User: The target is a bacterial glutaredoxin: MKLVTIYTGPLCNYCDAAKRLLARNNVEYKEINIATVEGAMEEMIKKANGKRTIPQIFFDDQHIGGYDETRALEKENKLLELLK
The starting binder is a nanobody: EVQLVESGGGVVQPGGSLRLSCAASGFTISVYQMYWYRQAAGIERELIASIPRDGETGYVDSVKGRFTISRDNSENTMYLQMNSLRAEDTGLYYCAKLKEEQPGYMWPLESDVDVWGQGTLVTVSS
Where do they meet?

Expert: The site is mostly target loops, including P10 to C12, I34, A35 and R52 to I54, with helical residues such as N13 and M41 alongside. The binder meets it through CDR3, CDR2 and some framework. Numbering runs sequentially along each chain, not by an antibody scheme. All structures and binding outcomes here are computed predictions, not measurements.

User: What would you expect from M106D in the binder?

Expert: Weaker predicted binding. M106 rests against target R52. Aspartate could in principle pair with arginine, but this mutant has no reliable pose, so methionine's long, flexible side chain may matter more than an opposite charge.

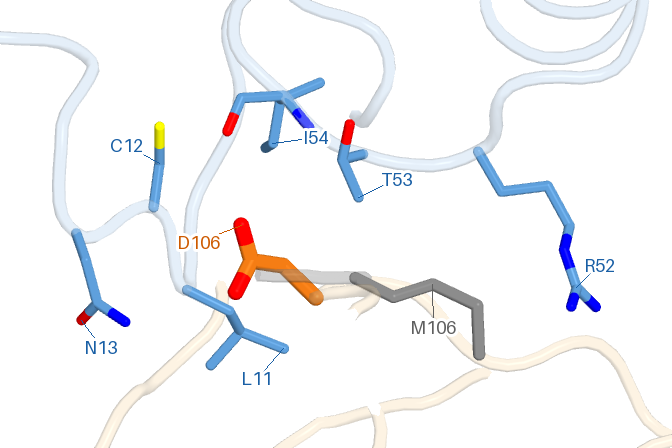
M106D is shown with the old side chain gray, the new one orange and target residues, including R52, T53 and I54, blue. Dashes in these pictures mark polar contacts in a single prediction; the discussion ignores those that don't recur across predictions.

User: In what direction, if any, would E56G/Q102D move binding?

Expert: Downward, by prediction. Binder E56 grazes target N13, and Q102 lies against target R52. The mutant's placement is uncertain, and this pair alone cannot show which swap is responsible.

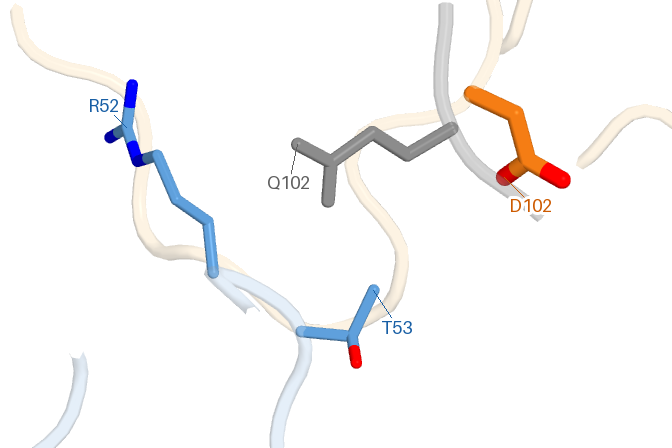
Q102D is overlaid on the earlier design's pose beside target R52 and T53.

User: Does M106Q/W107F improve recognition of the target?

Expert: No, predicted recognition worsens. M106 contacts target R52, while W107 covers a hydrophobic patch of target P10, I34, A35 and M41. No dependable pose emerges; added polarity, a smaller ring or both could be responsible.

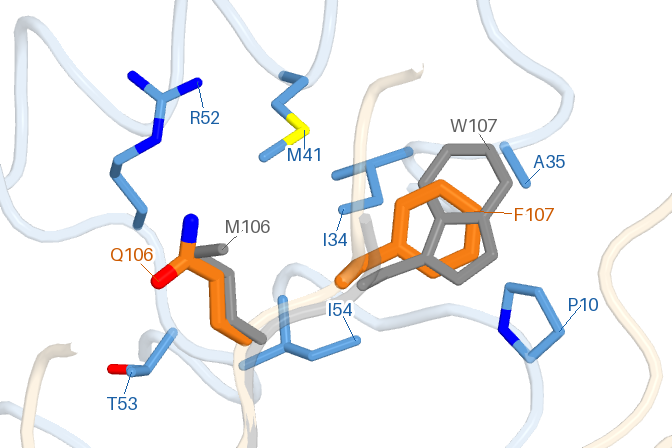
M106Q/W107F is shown with target P10, I34, A35, M41 and R52.

User: Determine whether binding rises after M106R.

Expert: No, it is predicted to fall. The swap puts a positive charge where methionine meets target R52. Repulsion is plausible, though the pose is unresolved. Since aspartate also does worse, losing methionine's packing is the simpler inference.

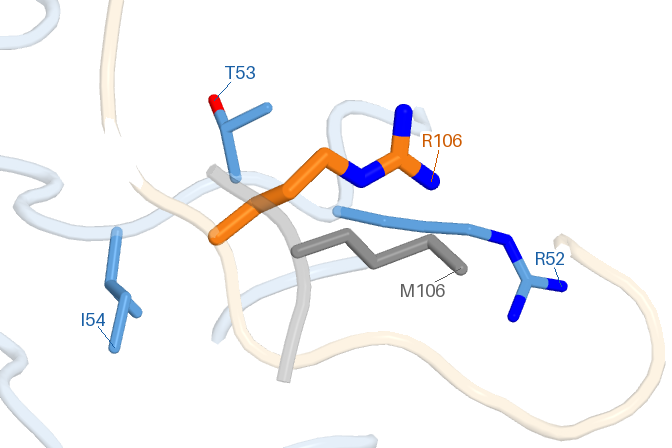
M106R is shown near target R52, T53 and I54.

User: What would you expect from Q102D alone?

Expert: Expect weaker binding, likely. Aspartate is shorter than the glutamine lying against target R52, and charged, but without a trustworthy pose the cause stays open. The starting design is still the current lead.

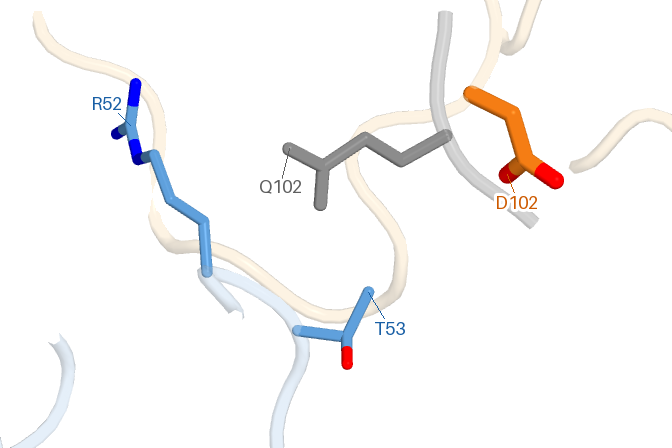
Q102D is superimposed on the earlier design's pose near target R52 and T53.

User: Which way, if any, would E56V move binding?

Expert: Upward, in the prediction. Where glutamate only brushes target N13, valine sits against both N13 and Y14, although binder V60 loses its contact with target L11. A compact nonpolar side chain probably suits the tyrosine ring better than a carboxylate does. This mutant becomes the current lead.

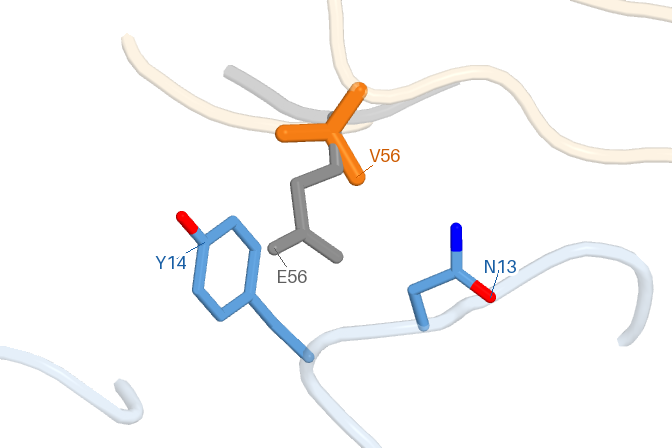
E56V is shown beside target N13 and Y14.

User: Does W107V improve recognition?

Expert: No, modelled recognition worsens sharply. Valine is probably too small to span target P10, I34, A35 and M41 as tryptophan does, and the mutant cannot be placed with confidence.

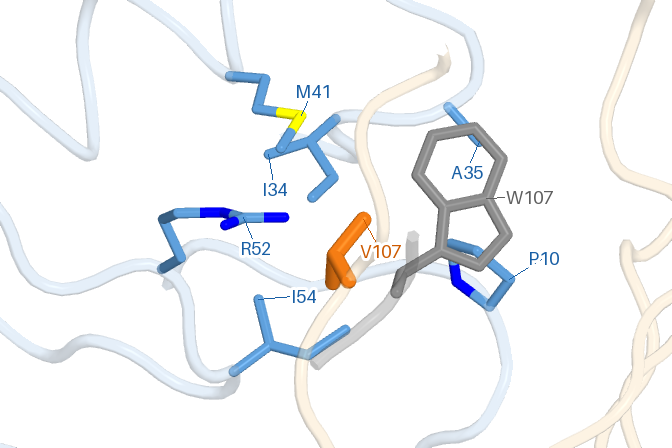
W107V is shown with target P10, I34, A35 and M41.

User: Determine whether binding rises after Y105R.

Expert: No, predicted binding falls steeply. Y105 nestles against target L11, C12 and I54, hydrogen bonds to the P10 backbone, and pairs its own backbone with that of I54. Arginine yields no settled pose, suggesting that a flexible, charged chain cannot replace the ring.

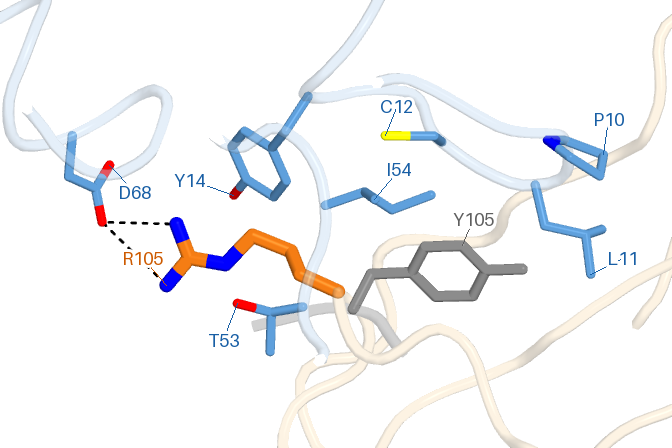
Y105R is shown with target P10, L11, C12, Y14 and I54.

User: What would you expect from Q102P?

Expert: Expect much weaker binding. In the current lead, Q102 lies against target R52 and hydrogen bonds to its backbone. Proline keeps no steady contact, although binder P103 now meets target T53. Lost contacts may not be the cause: a second consecutive proline could restrict the shape of CDR3.

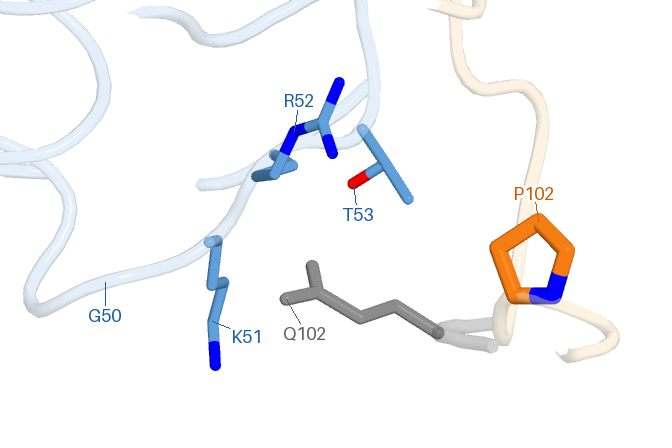
Q102P is shown near target G50, K51, R52 and T53.

User: In what direction, if any, would V31R/Q102V move binding?

Expert: Upward, as modelled. Binder position 31, in CDR1, has no lasting target contact before or after. V102 gives up glutamine's contacts with target R52, while binder Y105 gains packing against target P10. Valine may help CDR3 settle, but neither swap can be credited alone. Both join E56V in the current lead.

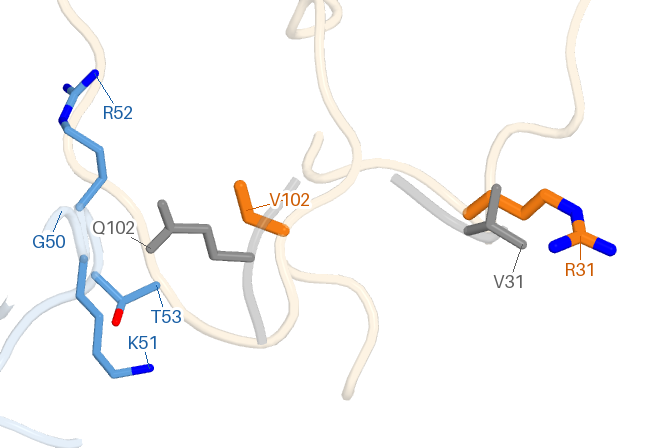
V31R/Q102V is shown with target G50, K51, R52 and T53.

User: Does T57L/M106W improve recognition?

Expert: No, predicted recognition is far worse. Binder T57 makes a backbone hydrogen bond to target N13, and M106 leans on target R52. Both replacements are bulkier and might crowd the interface, but the pose is uncertain and their effects cannot be separated.

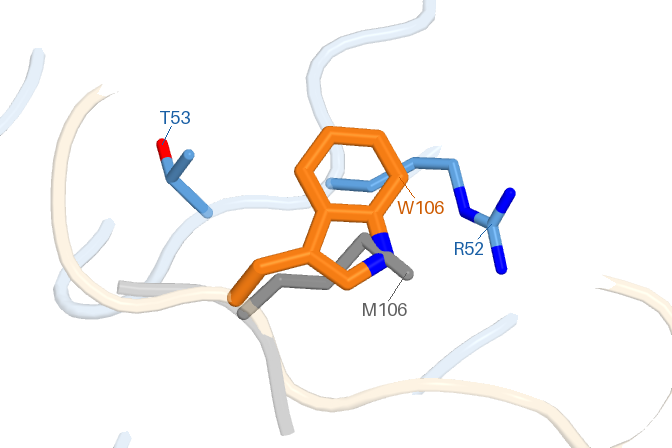
M106W is shown beside target R52 and T53.

User: Determine whether binding rises after I29L/W107L.

Expert: No, it falls in the prediction. Neither residue at binder position 29 holds a target contact. L107 keeps target P10, I34 and A35 and adds a backbone hydrogen bond to R52, but loses M41. Binder V60 regains target L11, while Y105 loses its packing against target P10. Leucine's shorter reach is a plausible cause, though I29L may contribute.

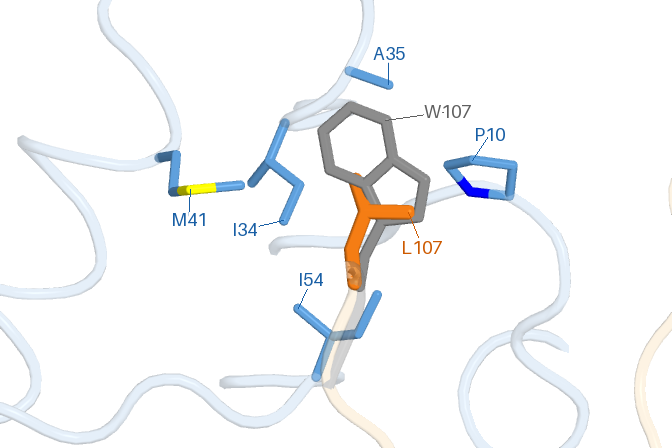
W107L is shown with target P10, I34, A35, M41 and I54.

User: What would you expect from Y105Q?

Expert: Expect far weaker binding. Glutamine can form hydrogen bonds but lacks the ring that fits among target P10, L11, C12 and I54. As with arginine, no convincing pose appears, which suggests that polar groups alone are not enough here.

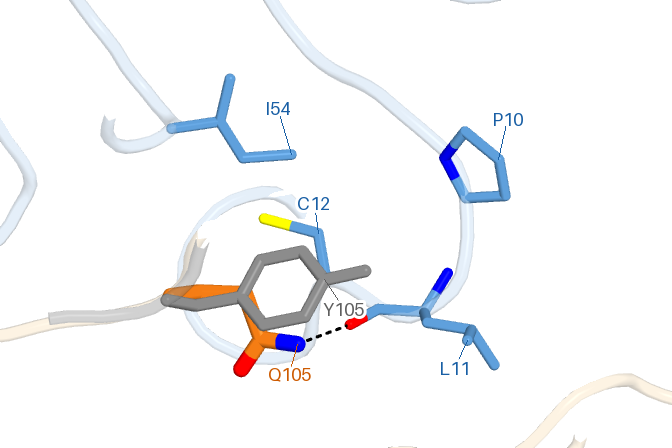
Y105Q is shown with target P10, L11, C12 and I54.

User: Which way, if any, would S50F/Y59L move binding?

Expert: Steeply downward, by prediction. Binder S50 and Y59, both in CDR2, only skim target L11, and the mutant has no clear placement. Such light contacts do not explain so large a drop.

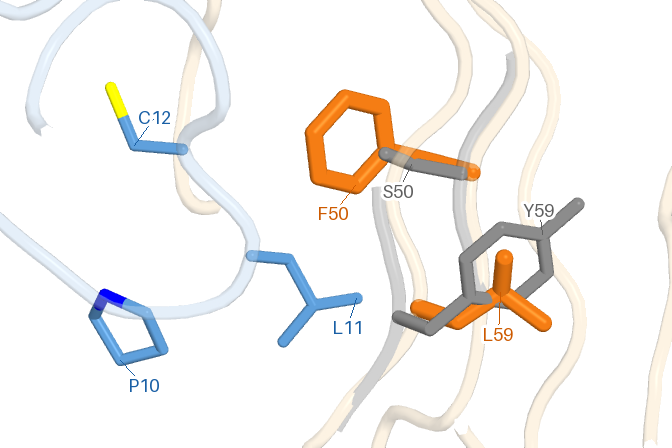
S50F/Y59L is overlaid on the earlier design's pose near target P10, L11 and C12.

User: Does V113I improve recognition?

Expert: Yes, predicted recognition improves. Neither valine nor isoleucine at this CDR3 position touches the target steadily, so contacts offer no explanation, though the extra carbon might help support the loop. V113I is carried into the current lead.

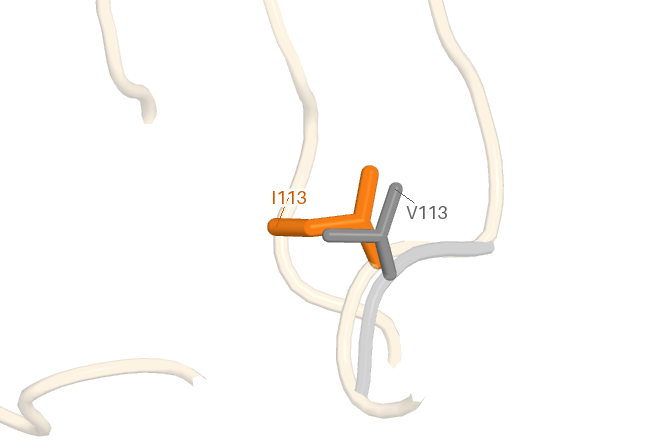
V113I is shown with no target residue close enough to draw.

User: Determine whether binding rises after G104A/Y105F.

Expert: No, computed binding falls a long way, and the pose is unreliable. Phenylalanine keeps the ring but lacks the hydroxyl that presumably bonds to the backbone of target P10. Alanine adds bulk and stiffness where binder G104 just brushes target T53. Either swap could account for the drop.

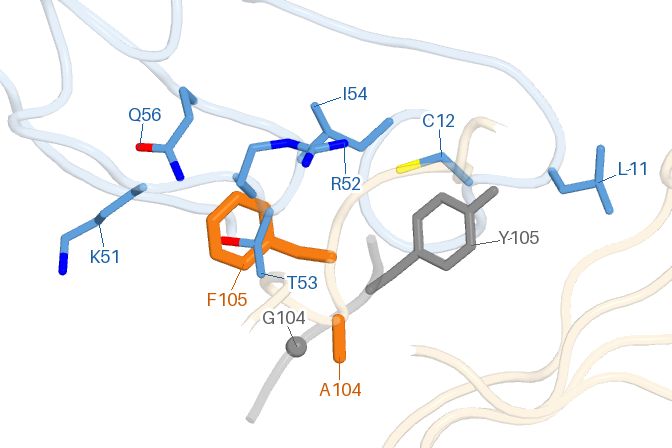
G104A/Y105F is laid onto the earlier design's pose with target L11, C12, T53 and I54.

User: What would you expect from W107V on the current lead?

Expert: Expect much weaker binding again. This time valine has a modelled pose, touching target P10, I34 and I54. It loses target A35 and M41, along with the backbone hydrogen bond that W107 now makes to target R52. That supports the inference that this patch needs a broad side chain.

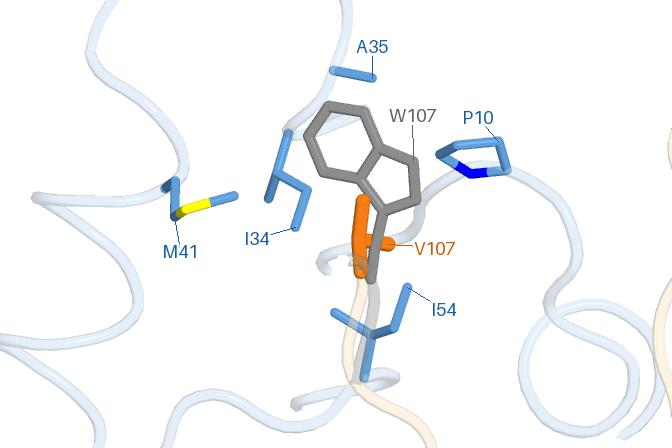
W107V is shown with target P10, I34, A35, M41 and I54.

User: In what direction, if any, would G58E move binding?

Expert: Far downward, as predicted. Binder G58, in CDR2, makes only glancing contact with target L11. Glutamate may bring too much bulk and charge beside that leucine, though the mutant's pose is too uncertain to tell.

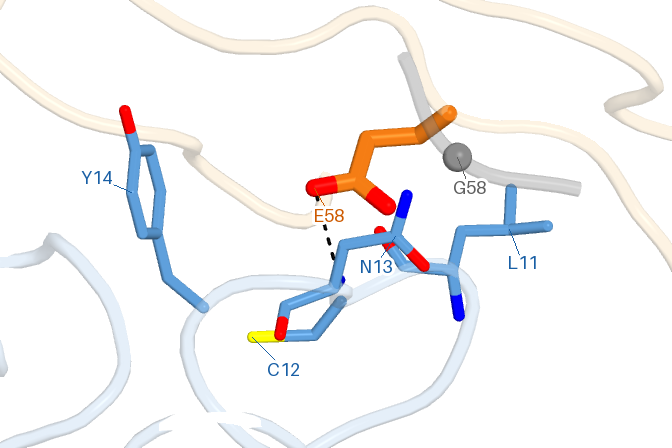
G58E is shown near target L11, C12, N13 and Y14.

User: Which design ranks best overall?

Expert: The one carrying V31R/E56V/Q102V/V113I, which has a confidently modelled interface and is predicted to bind far better than the start.
Its sequence is: EVQLVESGGGVVQPGGSLRLSCAASGFTISRYQMYWYRQAAGIERELIASIPRDGVTGYVDSVKGRFTISRDNSENTMYLQMNSLRAEDTGLYYCAKLKEEVPGYMWPLESDIDVWGQGTLVTVSS

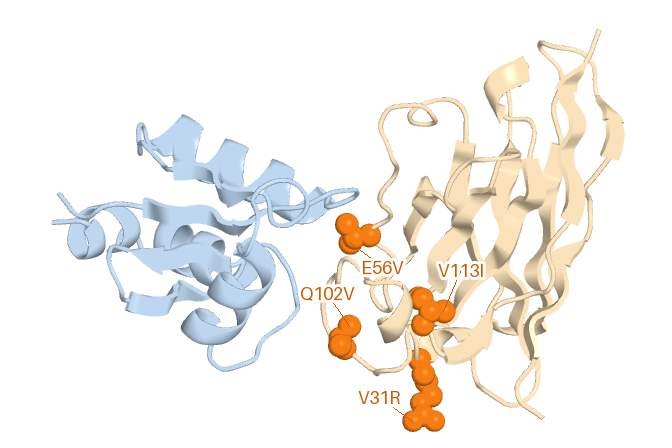
The final complex is shown with the target pale blue, the binder pale orange and the side chains that differ from the start as orange spheres.

User: What does this target want from a binder?

Expert: The predictions favor an interface built on two aromatic residues in CDR3. Tyrosine at 105 fits against target L11, C12 and I54 and hydrogen bonds to the backbones of P10 and I54. Tryptophan at 107 spans target P10, I34, A35 and M41, with binder L109 also covering M41. Target R52 is held by packing from binder M106, a backbone hydrogen bond from W107 and a salt bridge from D112.

Outside CDR3, they favor a compact nonpolar valine at 56 against target N13 and Y14, while framework L47 meets target L11. The roles of binder L47, L109 and D112 rest on contacts alone, since no swap tests them. The binder's R31/V102 pair and I113 are favored without steady target contacts.

The predictions argue against shrinking W107, replacing Y105, charging position 106, or putting aspartate or proline at 102 or glutamate at 58. Lightly touching binder positions also call for care, especially in CDR2 near target L11.